# Fitting a minibinder to a Comamonas general stress protein

A tryptophan on a helix is the most distinctive residue of this site on a general stress protein from Comamonas. The binder facing it is a helical miniprotein of 75 residues. Every structure and outcome here is computed, not measured, with each effect judged from a predicted interface.

Target sequence: MAQENPREKLWELIKDIRFAMITHQHEHGSLHAAPMTTANKEGMNEDKNLYFLLGRDSDLSRCLSTSSAINVSYADPNKDSYVSVSATGSISDDLALKEQLFSPMAKAWFPDGPSDPNLQILVARVDFAEYWDVKENKLVQLFKMAKSAVTGERPDGMGEHREIKL

Starting binder sequence: SSELSTEELREIVEAMLEFLQRLFAKKGIEDYLDDYIDFFNNNDPDYDELEDLAEELADVKREFMFMKYAAGNSQ

In silico complex, binder last:
């Protein structure tokens, strides 16, 4: 039985799914969410940040001054993999970071490149994360369940749920 | 019930590529698709390769739309 570093596993899931909904507090105290693509090109760095390209005029950019608490959620129903990240969000205009994270796709929406005046970086400092992941395909899971029904033993390997405090 | 034939899947992938080419040209990034187009046209992909390509093109479209939403683009 292989054991993985939970932080490395968390990053593998985030990298594989890529597409997130980021929940933040809106002006009237309600929670709003926006779709974001994870911009990290390497694993989570030592400062435990997730990065996202963001427009200066976005609601998320404006609302972070009211509350910096955000949730970054990833879901892949095809693989039965889900991630919830509790983070503290902030905005960076650092050009070096923009150059590191900018991609050919981003030019469609930030046509001036990394120096585009509308481009900002959302920095999500990870405080706590949870993931749910199924390591085996559905057929193997069904076989284990069928075996458990015959033997009376509780099936193992039906997935992993981990919590990571950072 | 019958599955898609390879030729039907090829037509779907071709339509996806044509749609993305027009969309990306409007944003000046049509060359993003060059490798996908080359693979599709020059490798005679089989059913499994066409399925993989279709999934990848769906992800390309999703990334394009997610970045649109993140940019707040509507000047």
């Amino acid at each position: 039985m292989a054991q993985e570093n939970p932080r490395e596993k968390l990053w593998e899931l985030i990298k594989d799914i890529r597409f997130a909904m980021i929940t933040h507090q809106h002006e009237h105290g309600s929670l709003h969410a926006a779709p974001m693509t994870t911009a990290n090109k390497e694993g989570m760095n030592e400062d435990k940040n997730l990065y996202f390209l963001l427009g200066r005029d976005s609601d998320l950019s404006r609302c972070l001054s009211t509350s910096s608490a955000i949730n970054v959620s990833y879901a892949d129903p095809n693989k039965d993999s889900y991630v919830s990240v509790s983070a503290t969000g902030s905005i960076s205009d650092d050009l070096a970071l923009k150059e590191q994270l900018f991609s050919p796709m981003a030019k469609a929406w930030f046509p001036d490149g990394p120096s585009d005046p509308n481009l900002q970086i959302l920095v999500a400092r990870v405080d706590f994360a949870e993931y749910w992941d199924v390591k085996e395909n559905k057929l193997v899971q069904l076989f284990k369940m069928a075996k458990s029904a015959v033997t009376g033993e509780r099936p193992d390997g039906m997935g992993e749920h981990r919590e990571i405090k950072l | 019930s019958s599955e898609l034939s390879t030729e039907e899947l090829r037509e779907i992938v071709e339509a996806m590529l044509e749609f993305l080419q027009r969309l990306f040209a409007k944003k000046g990034i049509e060359d993003y698709l060059d490798d996908y187009i080359d693979f599709f046209n020059n490798n005679d992909p089989d059913y499994d390769e066409l399925e993989d390509l279709a999934e990848e093109l769906a992800d390309v479209k999703r990334e394009f739309m997610f970045m649109k939403y993140a940019a707040g683009n509507s000047q």

The target's tryptophan, Trp109, forms a largely nonpolar helical patch with Met105 and Ala108. Its strands contribute Phe19, Pro35, Met36, Thr37 and Gly55, and a loop supplies the charged Arg18. The binder's third helix spans both regions, while its first and second helices touch the helical patch. Each mutant is built on the running best and compared with it, beginning with the starting design.

## 1. Lys27

Computed for arginine in place of the binder's Lys27: essentially unaltered binding to the target. This first-helix lysine rests against the target's Ala108 and Trp109. Arginine keeps both contacts and adds a hydrogen bond to the Ala108 backbone. Its guanidinium group is a good donor, but the extra bond brings no clear benefit in this mutant, so lysine stays.

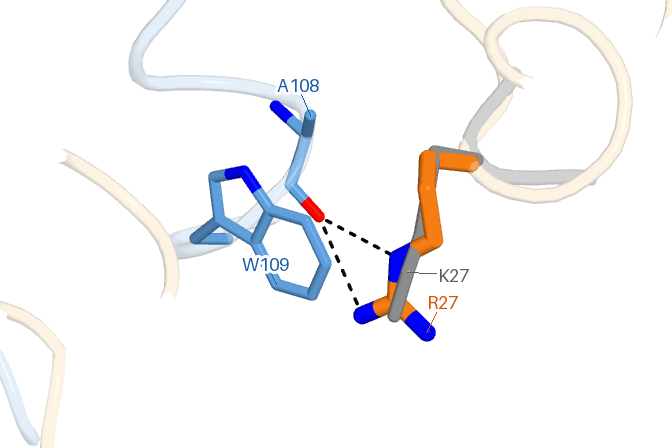
Arginine in place of Lys27, with the old side chain gray, the new one orange and the target's Ala108 and Trp109 blue. The close-ups each come from a single predicted structure, whose polar contacts are dashed; the text counts only contacts that most of the models share.

## 2. Phe64

The mutant with leucine in place of the binder's Phe64 is predicted to bind less strongly than the running best. From the third helix, phenylalanine lies against the target's Met105, Ala108 and Trp109, with a backbone hydrogen bond to Trp109. Leucine preserves all of this except the Ala108 contact. The smaller side chain probably fills the patch less completely, and the mutation is dropped.

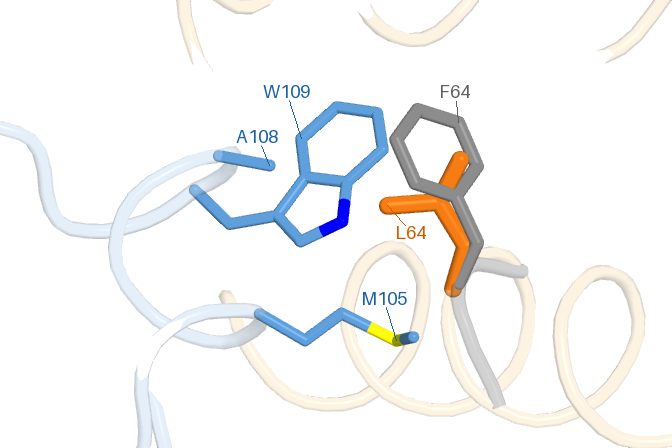
Leucine in place of Phe64, beside the target's Met105, Ala108 and Trp109.

## 3. Glu63, Lys68 and Ala70

With phenylalanine in place of Glu63, tryptophan in place of Lys68 and methionine in place of Ala70 on the binder's third helix, predicted binding falls sharply. In the running best, Glu63 forms a salt bridge with the target's Arg18 and touches its Phe19, Thr37 and Met105. Lys68 leans on the target's Trp109, while Ala70 meets its Met36 and hydrogen-bonds to its Gly55, backbone to backbone.

The mutant cannot be placed reliably on the target, so its contacts are unknown. Losing the charge pair or crowding the interface could be responsible, but the effects cannot be separated. None of these mutations is kept.

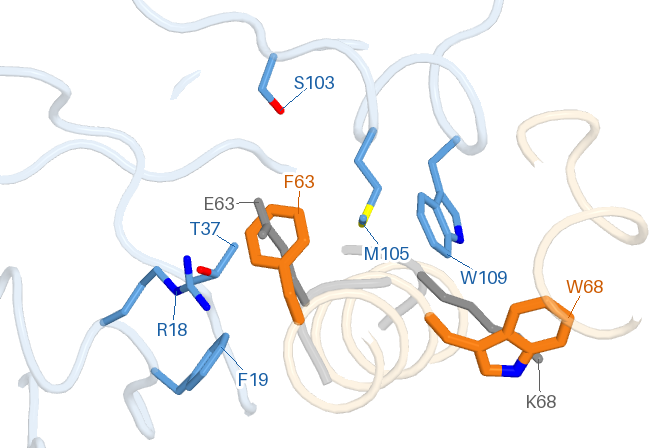
Phenylalanine in place of Glu63 and tryptophan in place of Lys68, with target residues including Arg18, Phe19, Met105 and Trp109.

## 4. Lys27, Phe64 and Phe66

Predicted affinity with alanine in place of Lys27, tyrosine in place of Phe64 and valine in place of Phe66 in the binder turns out lower. Alanine still touches the target's Ala108 but no longer reaches Trp109. Tyrosine retains the contacts of Phe64. Valine, on the third helix, keeps those of Phe66 with the target's Phe19, Pro35 and Met36, and adds Thr37.

The cost might lie in the shortened side chains or in bringing a hydroxyl to a nonpolar patch. The running best is unchanged.

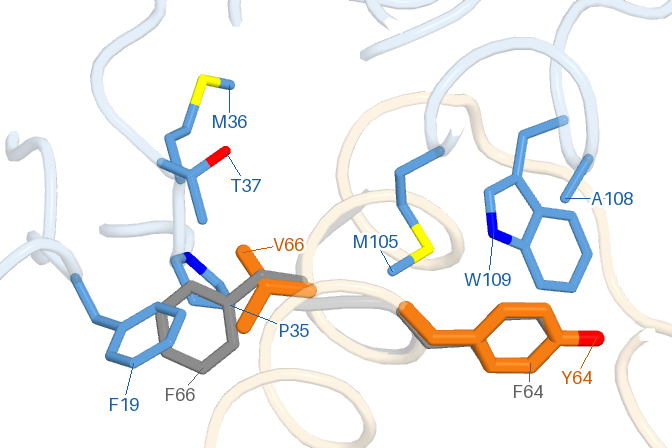
Valine in place of Phe66 and tyrosine in place of Phe64, with target residues including Phe19, Pro35, Met36, Met105 and Trp109.

## 5. Asp59

Computed for tyrosine in place of the binder's Asp59: about the same binding. The third-helix aspartate only grazes the target's Arg18 and Phe19. Tyrosine settles against that phenylalanine, but elsewhere the binder's Ile29 loses contact with the target's Met105. The gain and loss may offset each other, and aspartate stays.

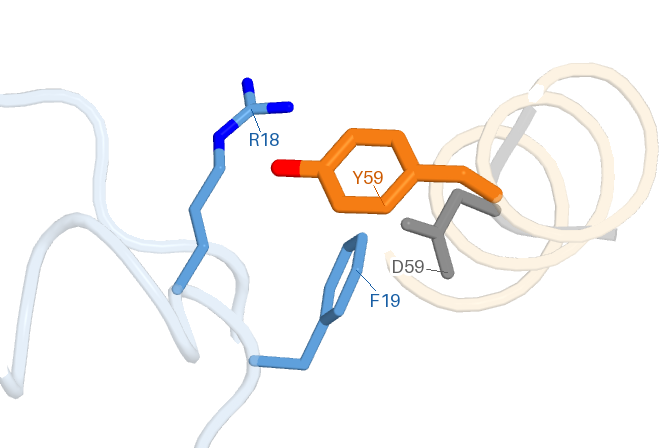
Tyrosine in place of Asp59, near the target's Arg18 and Phe19.

## 6. Phe64, Phe66 and Tyr69

The mutant with isoleucine in place of Phe64, glycine in place of Phe66 and tryptophan in place of Tyr69 is predicted to bind far less strongly than the running best. The original binder rings cover both regions of the target: Phe64 on the helical patch, Phe66 on the strands and Tyr69 on Pro35.

No dependable bound arrangement emerges for the mutant. Glycine removes a whole side chain and tends to destabilize helices, making it a plausible contributor, though it is not tested alone. The set is discarded.

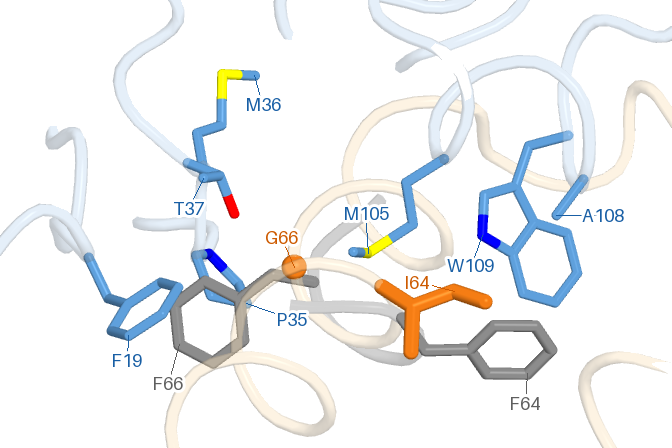
Isoleucine in place of Phe64 and glycine in place of Phe66, with target residues including Phe19, Pro35, Met36, Met105 and Trp109.

## 7. Phe64

With arginine in place of the binder's Phe64, predicted binding falls steeply. The complex is too uncertain to show what replaces the ring's contacts with the target's Met105, Ala108 and Trp109. Arginine brings a charge to a patch with no acidic partner, and stripping water from that charge is probably costly. Phenylalanine stays.

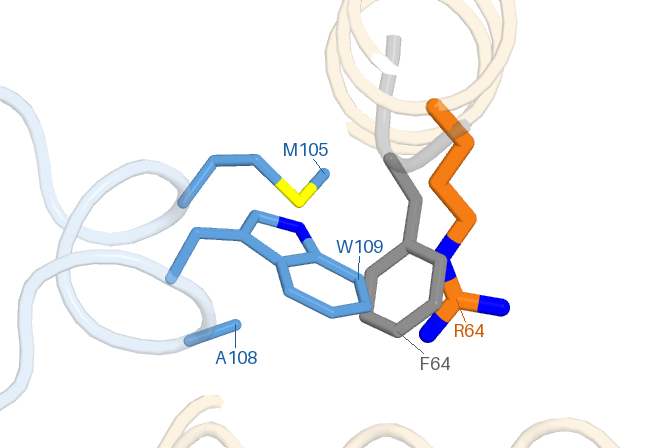
Arginine in place of Phe64, with the mutant laid onto the earlier design's pose beside the target's Met105, Ala108 and Trp109.

## 8. Phe64

Modelled affinity with valine in place of the binder's Phe64 turns out much lower. Again the binder has no trustworthy placement, and the mutation is dropped. Valine is nonpolar, so hydrophobicity alone seems insufficient here. It is probably too short to cover the target's Met105, Ala108 and Trp109 as the ring does, and its branching near the backbone suits helices poorly.

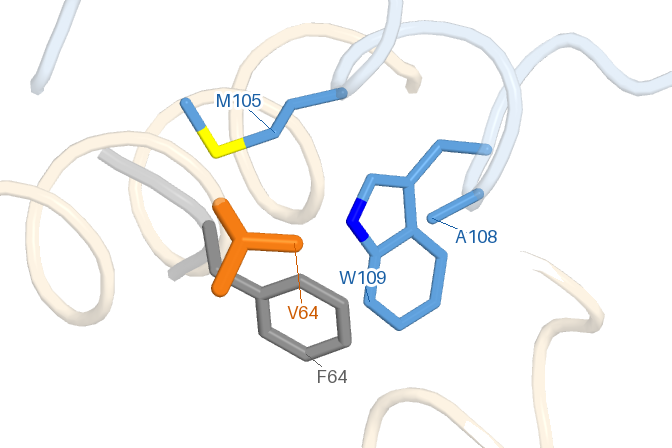
Valine in place of Phe64, with the target's Met105, Ala108 and Trp109.

## 9. Phe64

Computed for isoleucine in place of the binder's Phe64: weaker binding. Isoleucine touches the same target residues as phenylalanine and keeps the backbone hydrogen bond. Nearby, the binder's Val60 gains contact with the target's Met105, while the binder's Met67 loses the target's Trp109.

Touching the same residues need not mean fitting them equally well. Leucine and isoleucine both cost less than valine, suggesting that nonpolar bulk helps and that a broad, flat ring fits best. Phenylalanine remains.

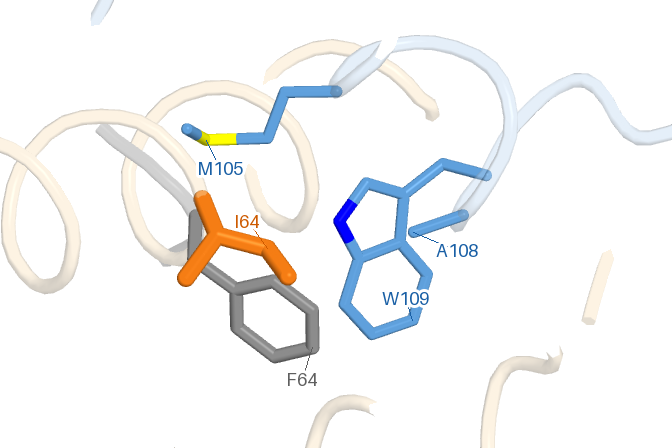
Isoleucine in place of Phe64, beside the target's Met105, Ala108 and Trp109.

## 10. Lys27, Tyr32 and Ala70

The binder with histidine in place of Lys27, phenylalanine in place of Tyr32 and glycine in place of Ala70 is predicted to bind less strongly than the running best. Histidine still meets the target's Ala108 and Trp109, and the second-helix phenylalanine still meets its Pro104 and Met105. Glycine keeps the backbone bond to the target's Gly55 but loses the Met36 contact.

That lost packing, or glycine's flexibility, could explain the decline, although the other mutations may contribute. None is carried forward.

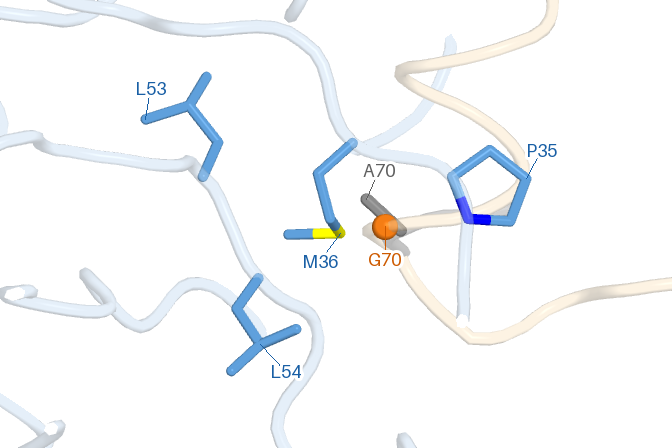
Glycine in place of Ala70, near the target's Pro35, Met36, Leu53 and Leu54.

## 11. Asn73

With tyrosine in place of the binder's Asn73, predicted binding rises. The asparagine sits in the loop after the third helix and makes no lasting contact with the target. Tyrosine reaches the target's Trp109, whose broad indole ring suits an aromatic neighbor. The gain probably comes from covering more of that surface, and this mutant becomes the running best.

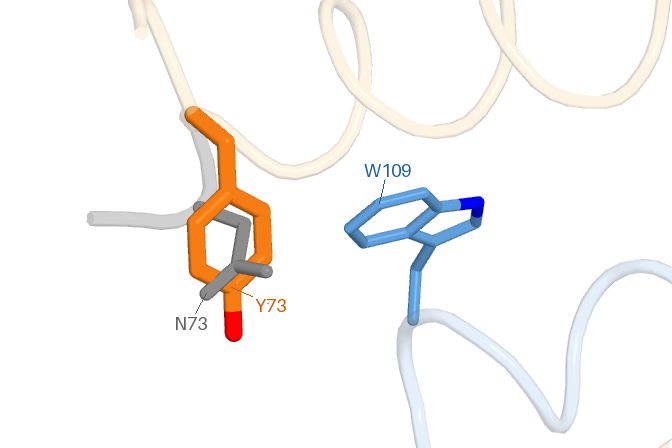
Tyrosine in place of Asn73, beside the target's Trp109.

## 12. Lys27

Predicted affinity with arginine in place of the binder's Lys27, now alongside Tyr73, turns out higher. As in the first mutant, arginine keeps the contacts with the target's Ala108 and Trp109 and adds a hydrogen bond to the Ala108 backbone.

These contacts do not explain why it helps only now. Both the arginine and the new tyrosine touch the target's Trp109, so they may steady each other's interactions. Arg27 joins the running best.

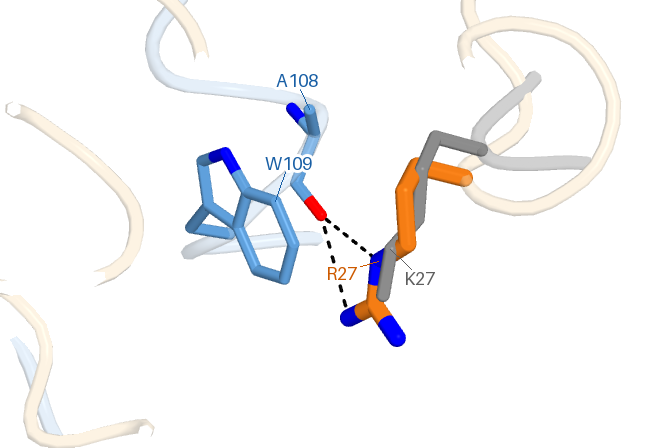
Arginine in place of Lys27, beside the target's Ala108 and Trp109.

## 13. Phe19, Glu49 and Met67

Computed for glutamate in place of the binder's own Phe19, glutamine in place of its Glu49 and leucine in place of its Met67: tighter binding. Position 19 on the first helix and position 49 on the third have no consistent target contact before or after. Met67 touches the target's Met105, Ala106 and Trp109, whereas leucine keeps Met105 and trades the others for Leu53 on a target strand. The binder's Ile29 also picks up contact with the target's Met105.

Leucine may fit better between the target's helix and strand, but the other mutations could act through the binder's fold or charge. All three enter the running best, with the credit unassigned.

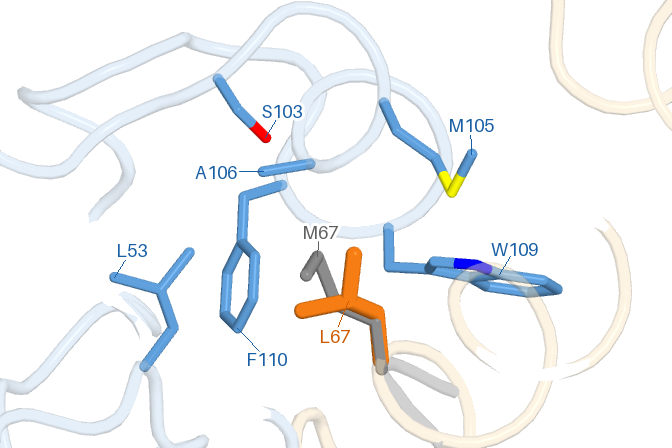
Leucine in place of Met67, among target residues including Leu53, Met105, Ala106 and Trp109.

## 14. Phe24, Arg62 and Met65

The binder with methionine in place of Phe24, methionine in place of Arg62 and phenylalanine in place of Met65 is predicted to bind about as strongly as the running best. Position 24 on the first helix still touches the target's Met105. On the third helix, position 62 still touches the target's Phe19, and position 65 stays out of the interface. Methionine's flexible, nonpolar chain may be an adequate substitute at both contacts. The running best stands.

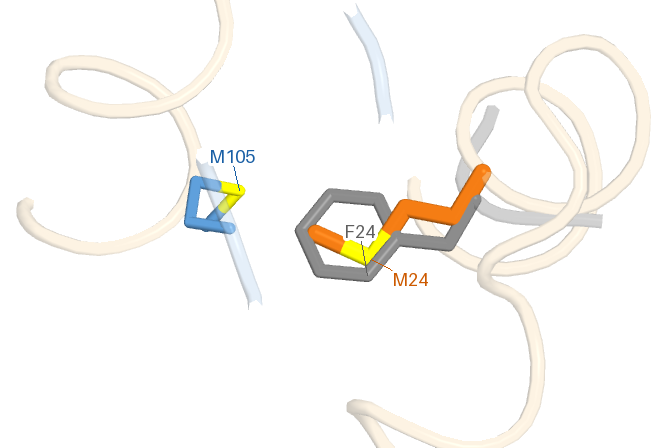
Methionine in place of Phe24, beside the target's Met105.

## 15. Lys26

With glutamate in place of the binder's Lys26, predicted binding stays roughly level. Neither side chain at this first-helix position makes sustained contact with the target, which probably explains why reversing the charge matters so little. Lysine is retained.

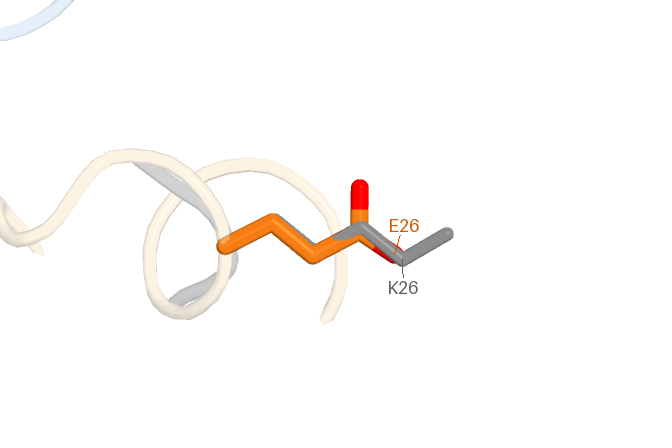
Glutamate in place of Lys26, with no target residue close enough to be drawn.

## 16. Glu63

Modelled affinity with valine in place of the binder's Glu63 turns out lower. Valine keeps the contact with the target's Phe19 but gives up the salt bridge to its Arg18 and the packing against its Thr37 and Met105. The binder's Leu67 gains contact with that threonine, apparently without making up the difference. Glutamate likely offers both useful charge and useful reach, and it stays.

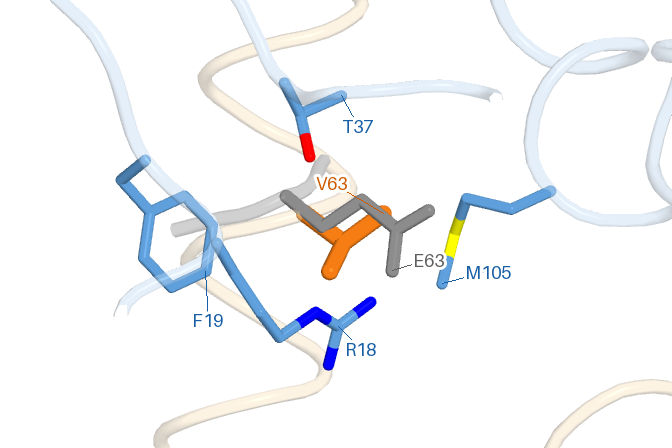
Valine in place of Glu63, near the target's Arg18, Phe19, Thr37 and Met105.

## The final design and what this target wants

The best design overall is mutant 13, which is predicted to bind far more strongly than the starting design. It carries glutamate in place of Phe19, arginine in place of Lys27, glutamine in place of Glu49, leucine in place of Met67 and tyrosine in place of Asn73.

Final binder sequence: SSELSTEELREIVEAMLEELQRLFAKRGIEDYLDDYIDFFNNNDPDYDQLEDLAEELADVKREFMFLKYAAGYSQ

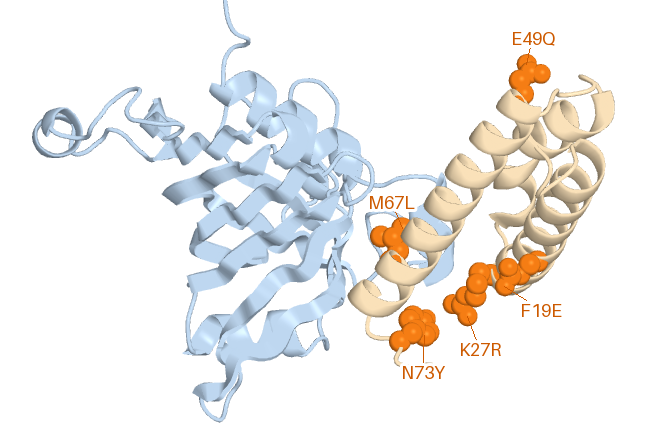
The whole final complex, with the target pale blue, the binder pale orange and the side chains that differ from the start as orange spheres.

The predictions favor a binder that surrounds the target's Met105, Ala108 and Trp109 with well-fitted, largely nonpolar surface. Phenylalanine at binder position 64 has the clearest support. Tyrosine at 73 extends the coverage, and once it is present, arginine at 27 is preferred, donating a hydrogen bond to the target's backbone. Leucine at 67 bridges the target's Leu53 and Met105, though its benefit is seen only in combination. The binder's Phe24, Ile29 and Tyr32 add further packing on the target's helix.

Across the strands, the predictions favor keeping glutamate at binder position 63, paired with the target's Arg18. The best design also keeps aromatic rings at 66 and 69 and a small alanine at 70, where the backbones meet, although these positions are changed only in groups. The predictions argue against smaller aliphatic side chains or arginine at 64 and against a nonpolar replacement at 63. More tentatively, they disfavor shrinking 66, or putting either glycine or a bulky side chain at 70.